# Fitting a helical minibinder to MinC

A protein surface that mixes oily side chains with charged ones poses an awkward problem: a binder must cover the nonpolar groups without stranding the polar ones away from water. Here that surface belongs to the probable septum site-determining protein MinC from Dethiosulfovibrio, and the binder is a two-helix protein of 63 residues. All structures and binding changes described here are computational predictions, not observations.

Target sequence: MLQEKANEDMVILKGQGSLLRLLLSVDGPLEIVLSQARKALEKASSMIGDIGIVLETDSRRLDGISIVRILEDLIWPMSLNVKYWKSEDRESLLLLRRSGFSLEDDTSSGENICTGEPLVVDRSLRSGQKVVHDGDVLILGSVHDGSEVLASGNICVFGKLQGLAHAGSQGDDRRFIAVDSFMARQVRIGCRVSNEMAQSEQHWWGRPVIISIERGSFLVTERK

Starting binder: MRSSEEELIALFRLFYNASRRLLRSADRAGVSPEKQEKVKRALRDAFSELRRALEELEEEEDR

The predicted pose of the binder on its target:
Amino acid sequence: MLQEKANEDMVILKGQGSLLRLLLSVDGPLEIVLSQARKALEKASSMIGDIGIVLETDSRRLDGISIVRILEDLIWPMSLNVKYWKSEDRESLLLLRRSGFSLEDDTSSGENICTGEPLVVDRSLRSGQKVVHDGDVLILGSVHDGSEVLASGNICVFGKLQGLAHAGSQGDDRRFIAVDSFMARQVRIGCRVSNEMAQSEQHWWGRPVIISIERGSFLVTERK
Amino acid sequence: MRSSEEELIALFRLFYNASRRLLRSADRAGVSPEKQEKVKRALRDAFSELRRALEELEEEEDR
């Protein structure tokens, strides 16, 4: 169960969906804000784990030194899994983007569920239909032969999976695919493609399974 | 800011991401906690040296 964390003066820590938002206030020297952030994260250590973080730097002007200080003094010591950065300062956003950091994209929010939020599809996908989402995808229905689901995150299918499912579509091998009835000839996770799962006589064919990558190989676990 | 600063920042990002992956892989492979801590410390030391290099670049620009 995610808890909304009590704030320190300069730091707000708030759960949102599958992500944890960490706001570093512009009010105060960066050094002090980072120290308060470490203390807040230590108090919430049972929540942190490998949860995805949206790191918000408010309107603070970031330069190379300040970005590296955030990496060295906060992200590294707390082992944070920072998925996205968010800044209200335009020049800071440009520097982050040019330096290869992922940013929370407001344009995607206008046409899709917010970046990092699960996309819920409350129907089956028919032949010729394709869902592409930057985040987790939940299908409340079946993925029929000839249909496709691509998610940068995890994929859950509450029905039959006969079509193509690609979790971790940007190369993230840590993602999984969970299905109620596994009937797909091929699945993809990260950069991995499974042809061995096309065997129709596997004992988990038609069964509820979770598919993941373990030690570089596909692992199929039957759900109960 | 210019391509050298942006490139150095990108290297810090890649260094952290690679280090994080390395440490998690070592843990899954059963590398001893002692050896993991040694590697973690060495990686942190290297990170700090790269930070100092960036600070030196900014000092030169201010001249």

Substitutions are always in the binder, and each variant is built on, and compared with, the best design so far.

## 1. A18V

Ala18 lies in the binder's first helix, with no assignable partners because the starting complex cannot be modelled reliably. The valine variant is predicted to bind better and is kept. The binder now has a defined position, but Val18 makes no consistent target contact, so the contacts leave the gain unexplained.

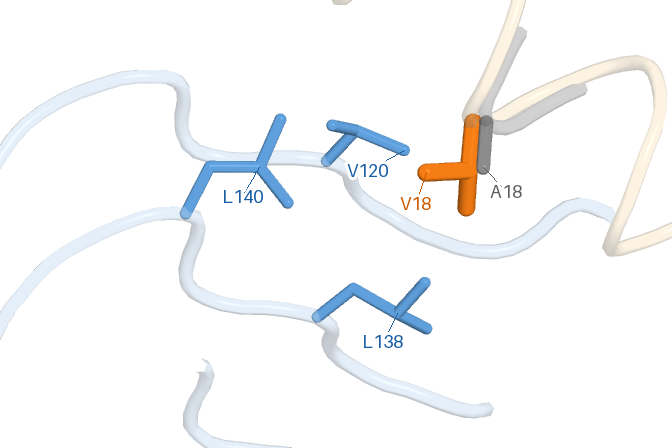
A18V near target Val120, Leu138 and Leu140, with the old binder laid onto the new pose (old side chain gray, new orange, target residues blue). Dashes in these pictures mark polar contacts in a single prediction; the description keeps to bonds found in a majority of the models.

## 2. E55D

Glu55, in the second helix, rests against target Ile65. Shortening it to aspartate is predicted to weaken binding, and the binder's placement becomes uncertain. The charge is unchanged, so reach or aspartate's poorer helix propensity may be responsible.

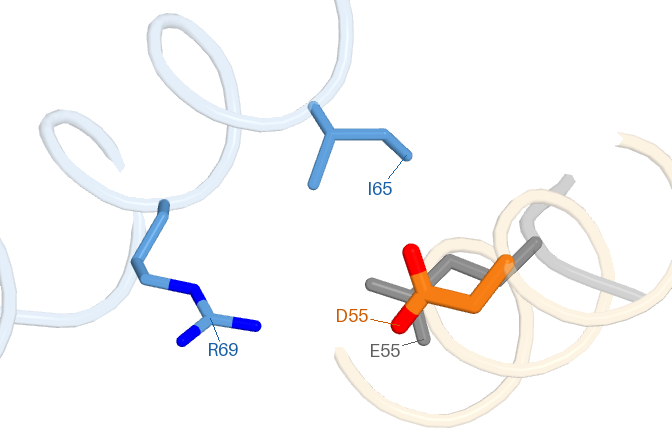
E55D beside target Ile65 and Arg69.

## 3. E6L/I9Y

In the first helix, Glu6 touches target Arg98, while Ile9 sits among target Gly64, Leu95, Ser99 and Phe101. The pair is predicted to be strongly deleterious, leaving no dependable model of the complex. Tyrosine may crowd that niche, although losing an acid beside an arginine could also matter.

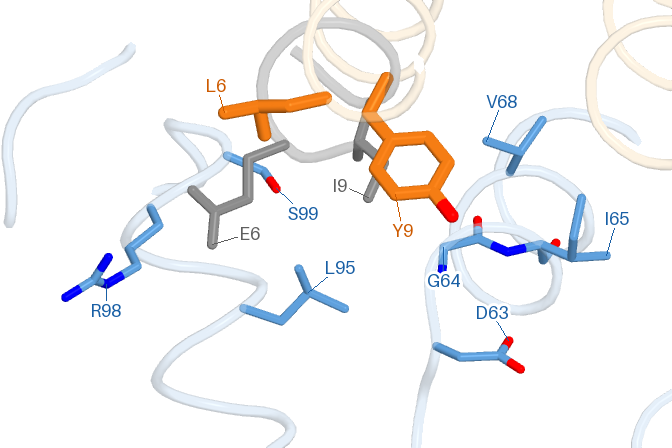
E6L/I9Y laid onto the earlier pose, near target Gly64, Leu95, Arg98 and Ser99.

## 4. E6Q/I9R/R20Y

Glu6 and Ile9 change again, along with Arg20, which forms a salt bridge with target Asp50, hydrogen-bonds to the Ser79 backbone and touches Asn81. This variant comes out behind in the prediction, with no settled binding mode. Putting a charge into the largely nonpolar niche is one plausible cost.

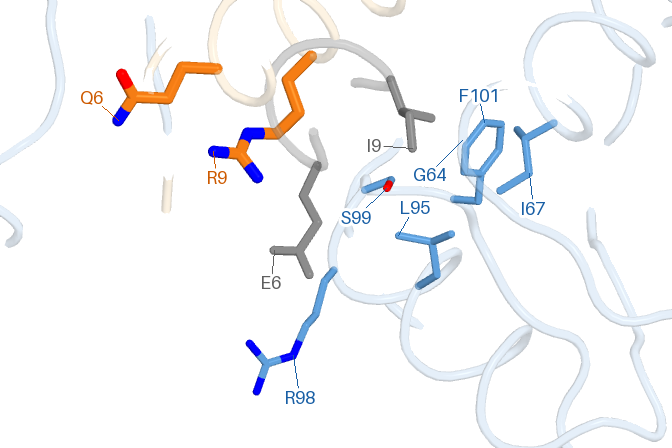
E6Q and I9R laid onto the earlier pose, near target Leu95, Arg98 and Phe101.

## 5. R13V

Arg13 hydrogen-bonds to the backbone of target Ser99 and lies against Gly100 and Phe101. With valine, the binder is predicted to bind worse and cannot be placed reliably. Valine probably lacks the reach to touch this patch.

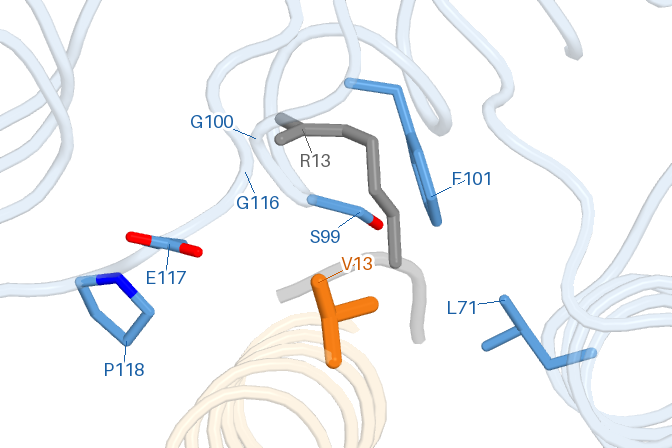
R13V near target Ser99, Gly100 and Phe101.

## 6. R13W/R20N/E58D

Arg13 and Arg20 have the partners just described, and Glu58 leans on target Ile65. The combination is predicted to be neutral and is not carried forward. The binder shifts: Trp13 meets target Leu71, Val82 and Phe101, while Asn20 only grazes Ser79 and Leu80, as Asp58 does Ile65. New aromatic packing may offset the lost polar contacts.

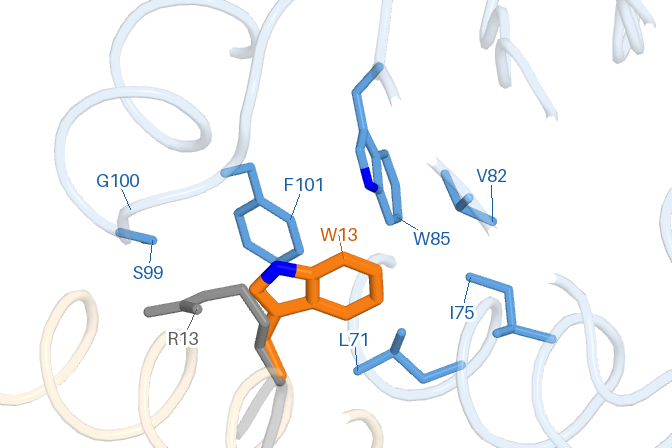
R13W among target Leu71, Val82 and Phe101.

## 7. S48I/R51W

In the second helix, Ser48 hydrogen-bonds to target Glu72. Arg51 forms a salt bridge with the same glutamate and touches Val68 and the like-charged Arg69. Replacing both is predicted to weaken binding, and the docking becomes ambiguous. Depriving Glu72 of both polar partners is a likely cost.

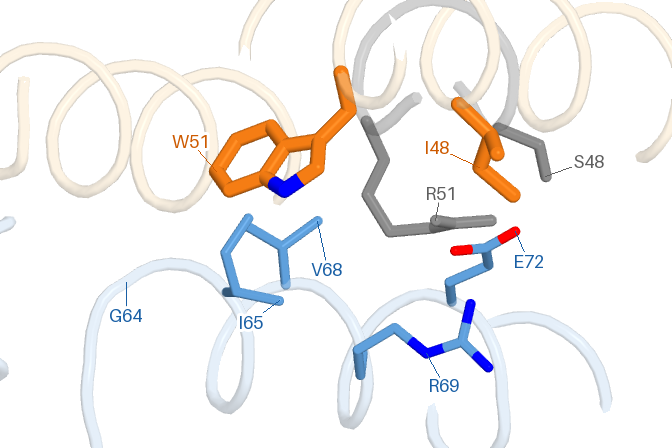
S48I/R51W laid onto the earlier pose, near target Val68, Arg69 and Glu72.

## 8. Y16V/R20K/R51I

Tyr16 contacts target Ile75 and Trp76 and hydrogen-bonds to the backbone at Ile75 and Leu80; Arg20 and Arg51 pair with target Asp50 and Glu72. The variant falls far behind in the prediction and has no trustworthy placement. An aromatic ring and a salt bridge vanish together, so the blame cannot be divided.

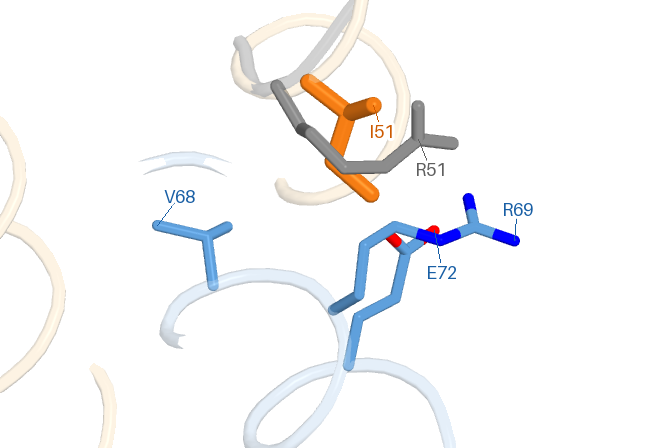
R51I laid onto the earlier pose, near target Val68, Arg69 and Glu72.

## 9. L43V/R51M/E55L

Leu43 touches target Trp76, Arg51 pairs with Glu72, and Glu55 meets Ile65. This set is predicted to bind worse, again without a clear binding mode. Every nonpolar replacement for Arg51 has accompanied a loss, suggesting its charge matters, though none is tested alone.

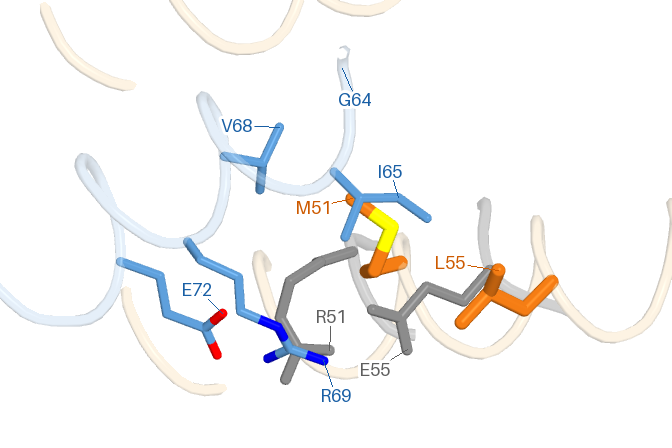
R51M and E55L near target Ile65, Val68 and Glu72.

## 10. F15V/S25T

In the first helix, Phe15 lies against target Trp76, while Ser25 has no regular partner. The pair is predicted to be deleterious, and the complex becomes poorly defined. Removing the large ring seems the likelier cause.

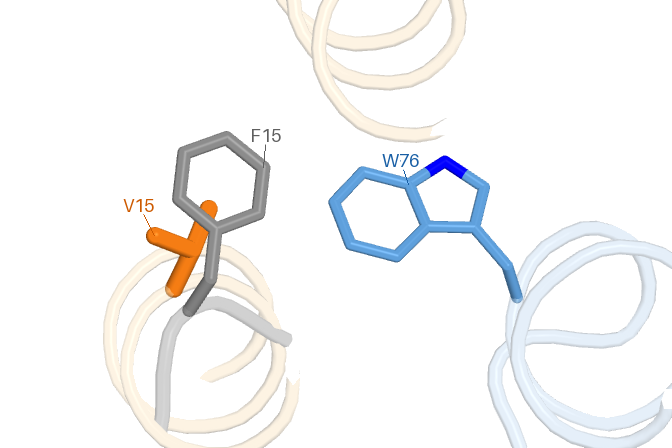
F15V laid onto the earlier pose, near target Trp76.

## 11. S4L

Ser4, at the start of the first helix, has no persistent target contact. Leucine is predicted to strengthen binding and joins A18V in the best design so far. Leu4 has no steady partner either, but the binder moves: Glu6 reaches target Leu95, Leu11 reaches Ile210, and Glu7 nears the like-charged Glu214. Binder Phe15 leaves target Trp76, and Lys40 loses its hydrogen bonds to Pro77 and Ser79. The benefit looks indirect, perhaps through a more stable helix.

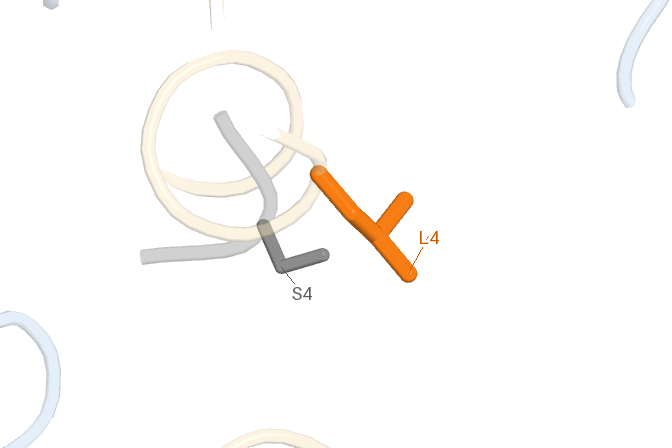
S4L, with no target residue close enough to draw.

## 12. L23Y

Leu23, in the first helix, contacts target Trp76. The tyrosine variant comes out behind in the prediction. Tyr23 holds no lasting contact, although binder Val39 gains target Leu140 and Glu58 bonds to the Gly64 backbone. Leucine presumably fits the indole better than a longer, rigid ring does.

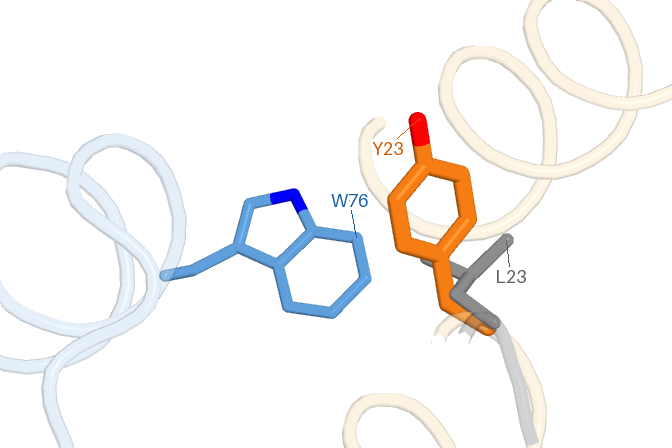
L23Y near target Trp76.

## 13. I9L/A42H/A53R

Ile9 now touches target Gly64, Ser99 and Phe101. In the second helix, Ala42 touches target Phe158 and Ala53 has no regular partner. The trio is predicted to bind better, and all three are retained.

Leu9 contacts target Gly64, Ile67, Leu95 and Ser99. His42 keeps Phe158 and hydrogen-bonds to Asp180, while Arg53 forms a salt bridge with Glu214 and touches Leu219. Contacts with target Leu95, Ser79 and Val120 lapse elsewhere on the binder. Better filling of the niche and new partners for two acids could each contribute.

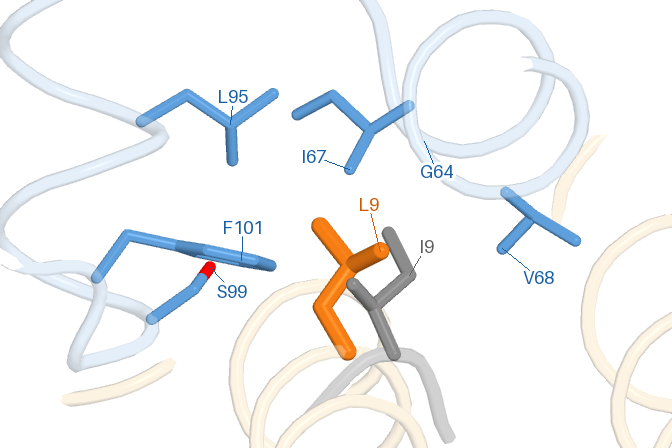
I9L among target Gly64, Ile67, Leu95 and Ser99.

## 14. F15L/L43K

Phe15 now lies against target Phe176 and Ile210, and Leu43 against Trp76 and Phe158. The variant is predicted to bind far worse, with no convincing docked arrangement. Shrinking one hydrophobic residue and placing a charge between aromatic rings probably undermines the interface core.

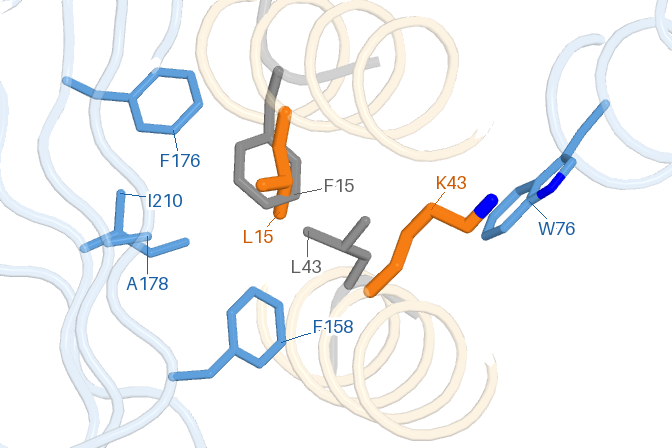
F15L/L43K near target Trp76, Phe158, Phe176 and Ile210.

## 15. L4I/L9F

Leu4 by now touches target Glu214, and Leu9 fills the niche by Ile67 and Leu95. These substitutions are predicted to weaken binding greatly. Ile4 meets target Arg215 instead, and Phe9 retains only Gly64 and Ser99. Binder Glu5 and Glu6 lose target Gly64 and Arg98, despite new hydrogen bonds from Arg20 and Ser48. Like tyrosine earlier, phenylalanine may be too bulky at position 9.

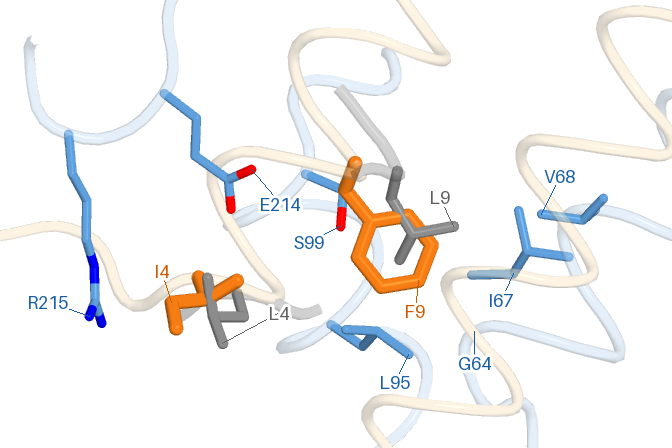
L4I/L9F near target Ile67, Leu95, Glu214 and Arg215.

## 16. Y16F/S25T

Tyr16 contacts target Ile75 and Trp76 and hydrogen-bonds to the Leu80 backbone; Ser25 now touches target Pro118. The pair is predicted to be beneficial and is carried forward. Phe16 adds target Leu71, Thr25 adds Val120, and binder Arg20 takes over the bond to Leu80. Both substitutions plausibly improve nonpolar packing while that backbone group stays satisfied.

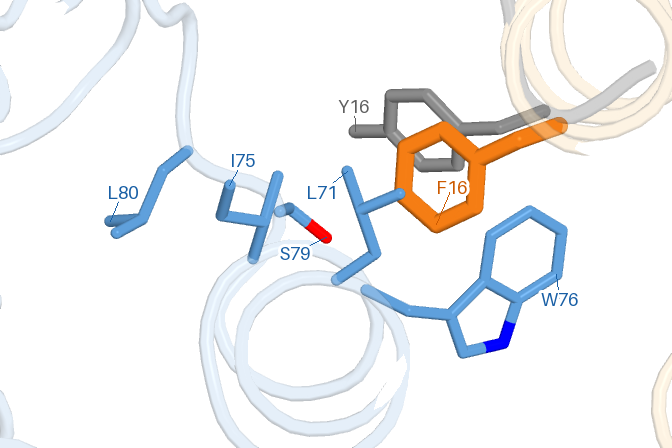
Y16F near target Leu71, Ile75, Trp76 and Leu80.

## 17. L11A/R21S

In the first helix, Leu11 contacts target Phe176 and Ser212, while Arg21 touches Pro118 and forms a salt bridge with Asp136. Trimming both is predicted to be deleterious. Ala11 loses its partners and Ser21 merely brushes Pro118, while binder Glu7 trades a backbone hydrogen bond to target Arg215 for a salt bridge. The short side chains apparently cannot span the gap.

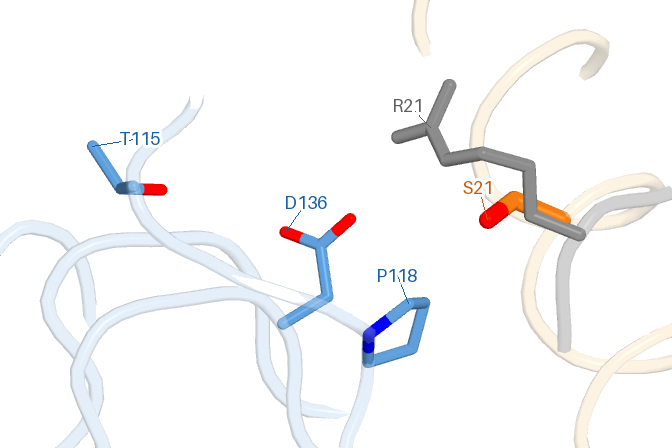
R21S near target Pro118 and Asp136.

## 18. R2L/E49T

Arg2, in the N-terminal loop, hydrogen-bonds to the backbone of target Arg98 and, through its own backbone, to Arg215. Glu49, in the second helix, touches target Thr221 and Glu222. The variant comes out ahead in the prediction and is kept.

Leu2 rests against Arg98 and preserves the bond to Arg215, while Thr49 meets target Arg223. Binder Glu5, Glu7 and Ala26 gain contacts with target Gly64, Arg215 and Val120, though Leu22 leaves Pro118. Each substitution removes a charge from beside a like charge, which may explain the gain.

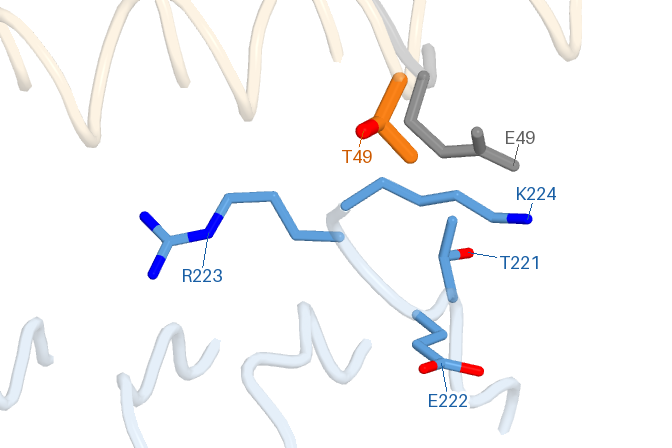
E49T near target Thr221, Glu222 and Arg223.

## What the predictions favor

The best design overall is variant 18, carrying R2L/S4L/I9L/Y16F/A18V/S25T/A42H/E49T/A53R. It is predicted to bind far better than the start, with a confidently modelled interface.

Final binder: MLSLEEELLALFRLFFNVSRRLLRTADRAGVSPEKQEKVKRHLRDAFSTLRRRLEELEEEEDR

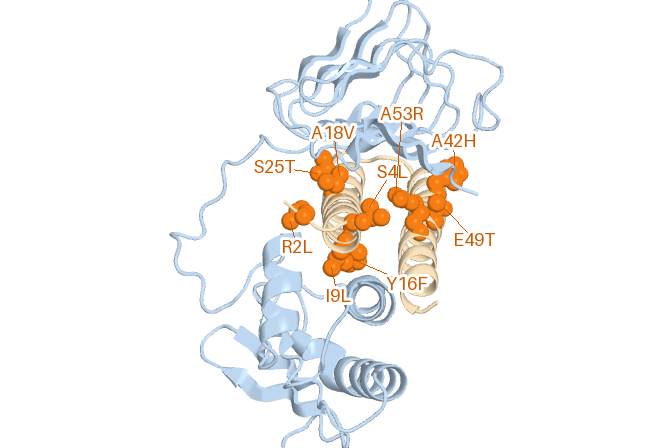
The final complex, with the target pale blue, the binder pale orange and side chains that differ from the start as orange spheres.

The predictions favor a nonpolar core engaging both the target's helices and its strands. On the helical side, binder Leu9 fills the niche by target Ile67 and Leu95, Phe12 and Phe16 meet Leu71, and Phe16, Leu23 and Phe47 cover Trp76. On the strands, binder Leu11, Leu14, Phe15 and Val18 surround target Phe176, while Val39 and Leu43 cover Phe158.

Around that core, the favored side chains are complementary and long enough to reach. Binder Arg21, Arg51 and Arg53 pair with target Asp136, Glu72 and Glu214, His42 bonds to Asp180, Glu6 and Glu7 pair with Arg98 and Arg215, and Arg13 reaches the backbone at Ser99 and Gly100.

The models argue against aromatic or charged residues at binder position 9, tyrosine at 23, lysine at 43, nonpolar residues at 51, and smaller side chains at 11, 15, 16 and 21. Most of these appear only in combinations, so they remain inferences. Valine at 13 and aspartate at 55, like tyrosine at 23, are predicted to weaken binding on their own.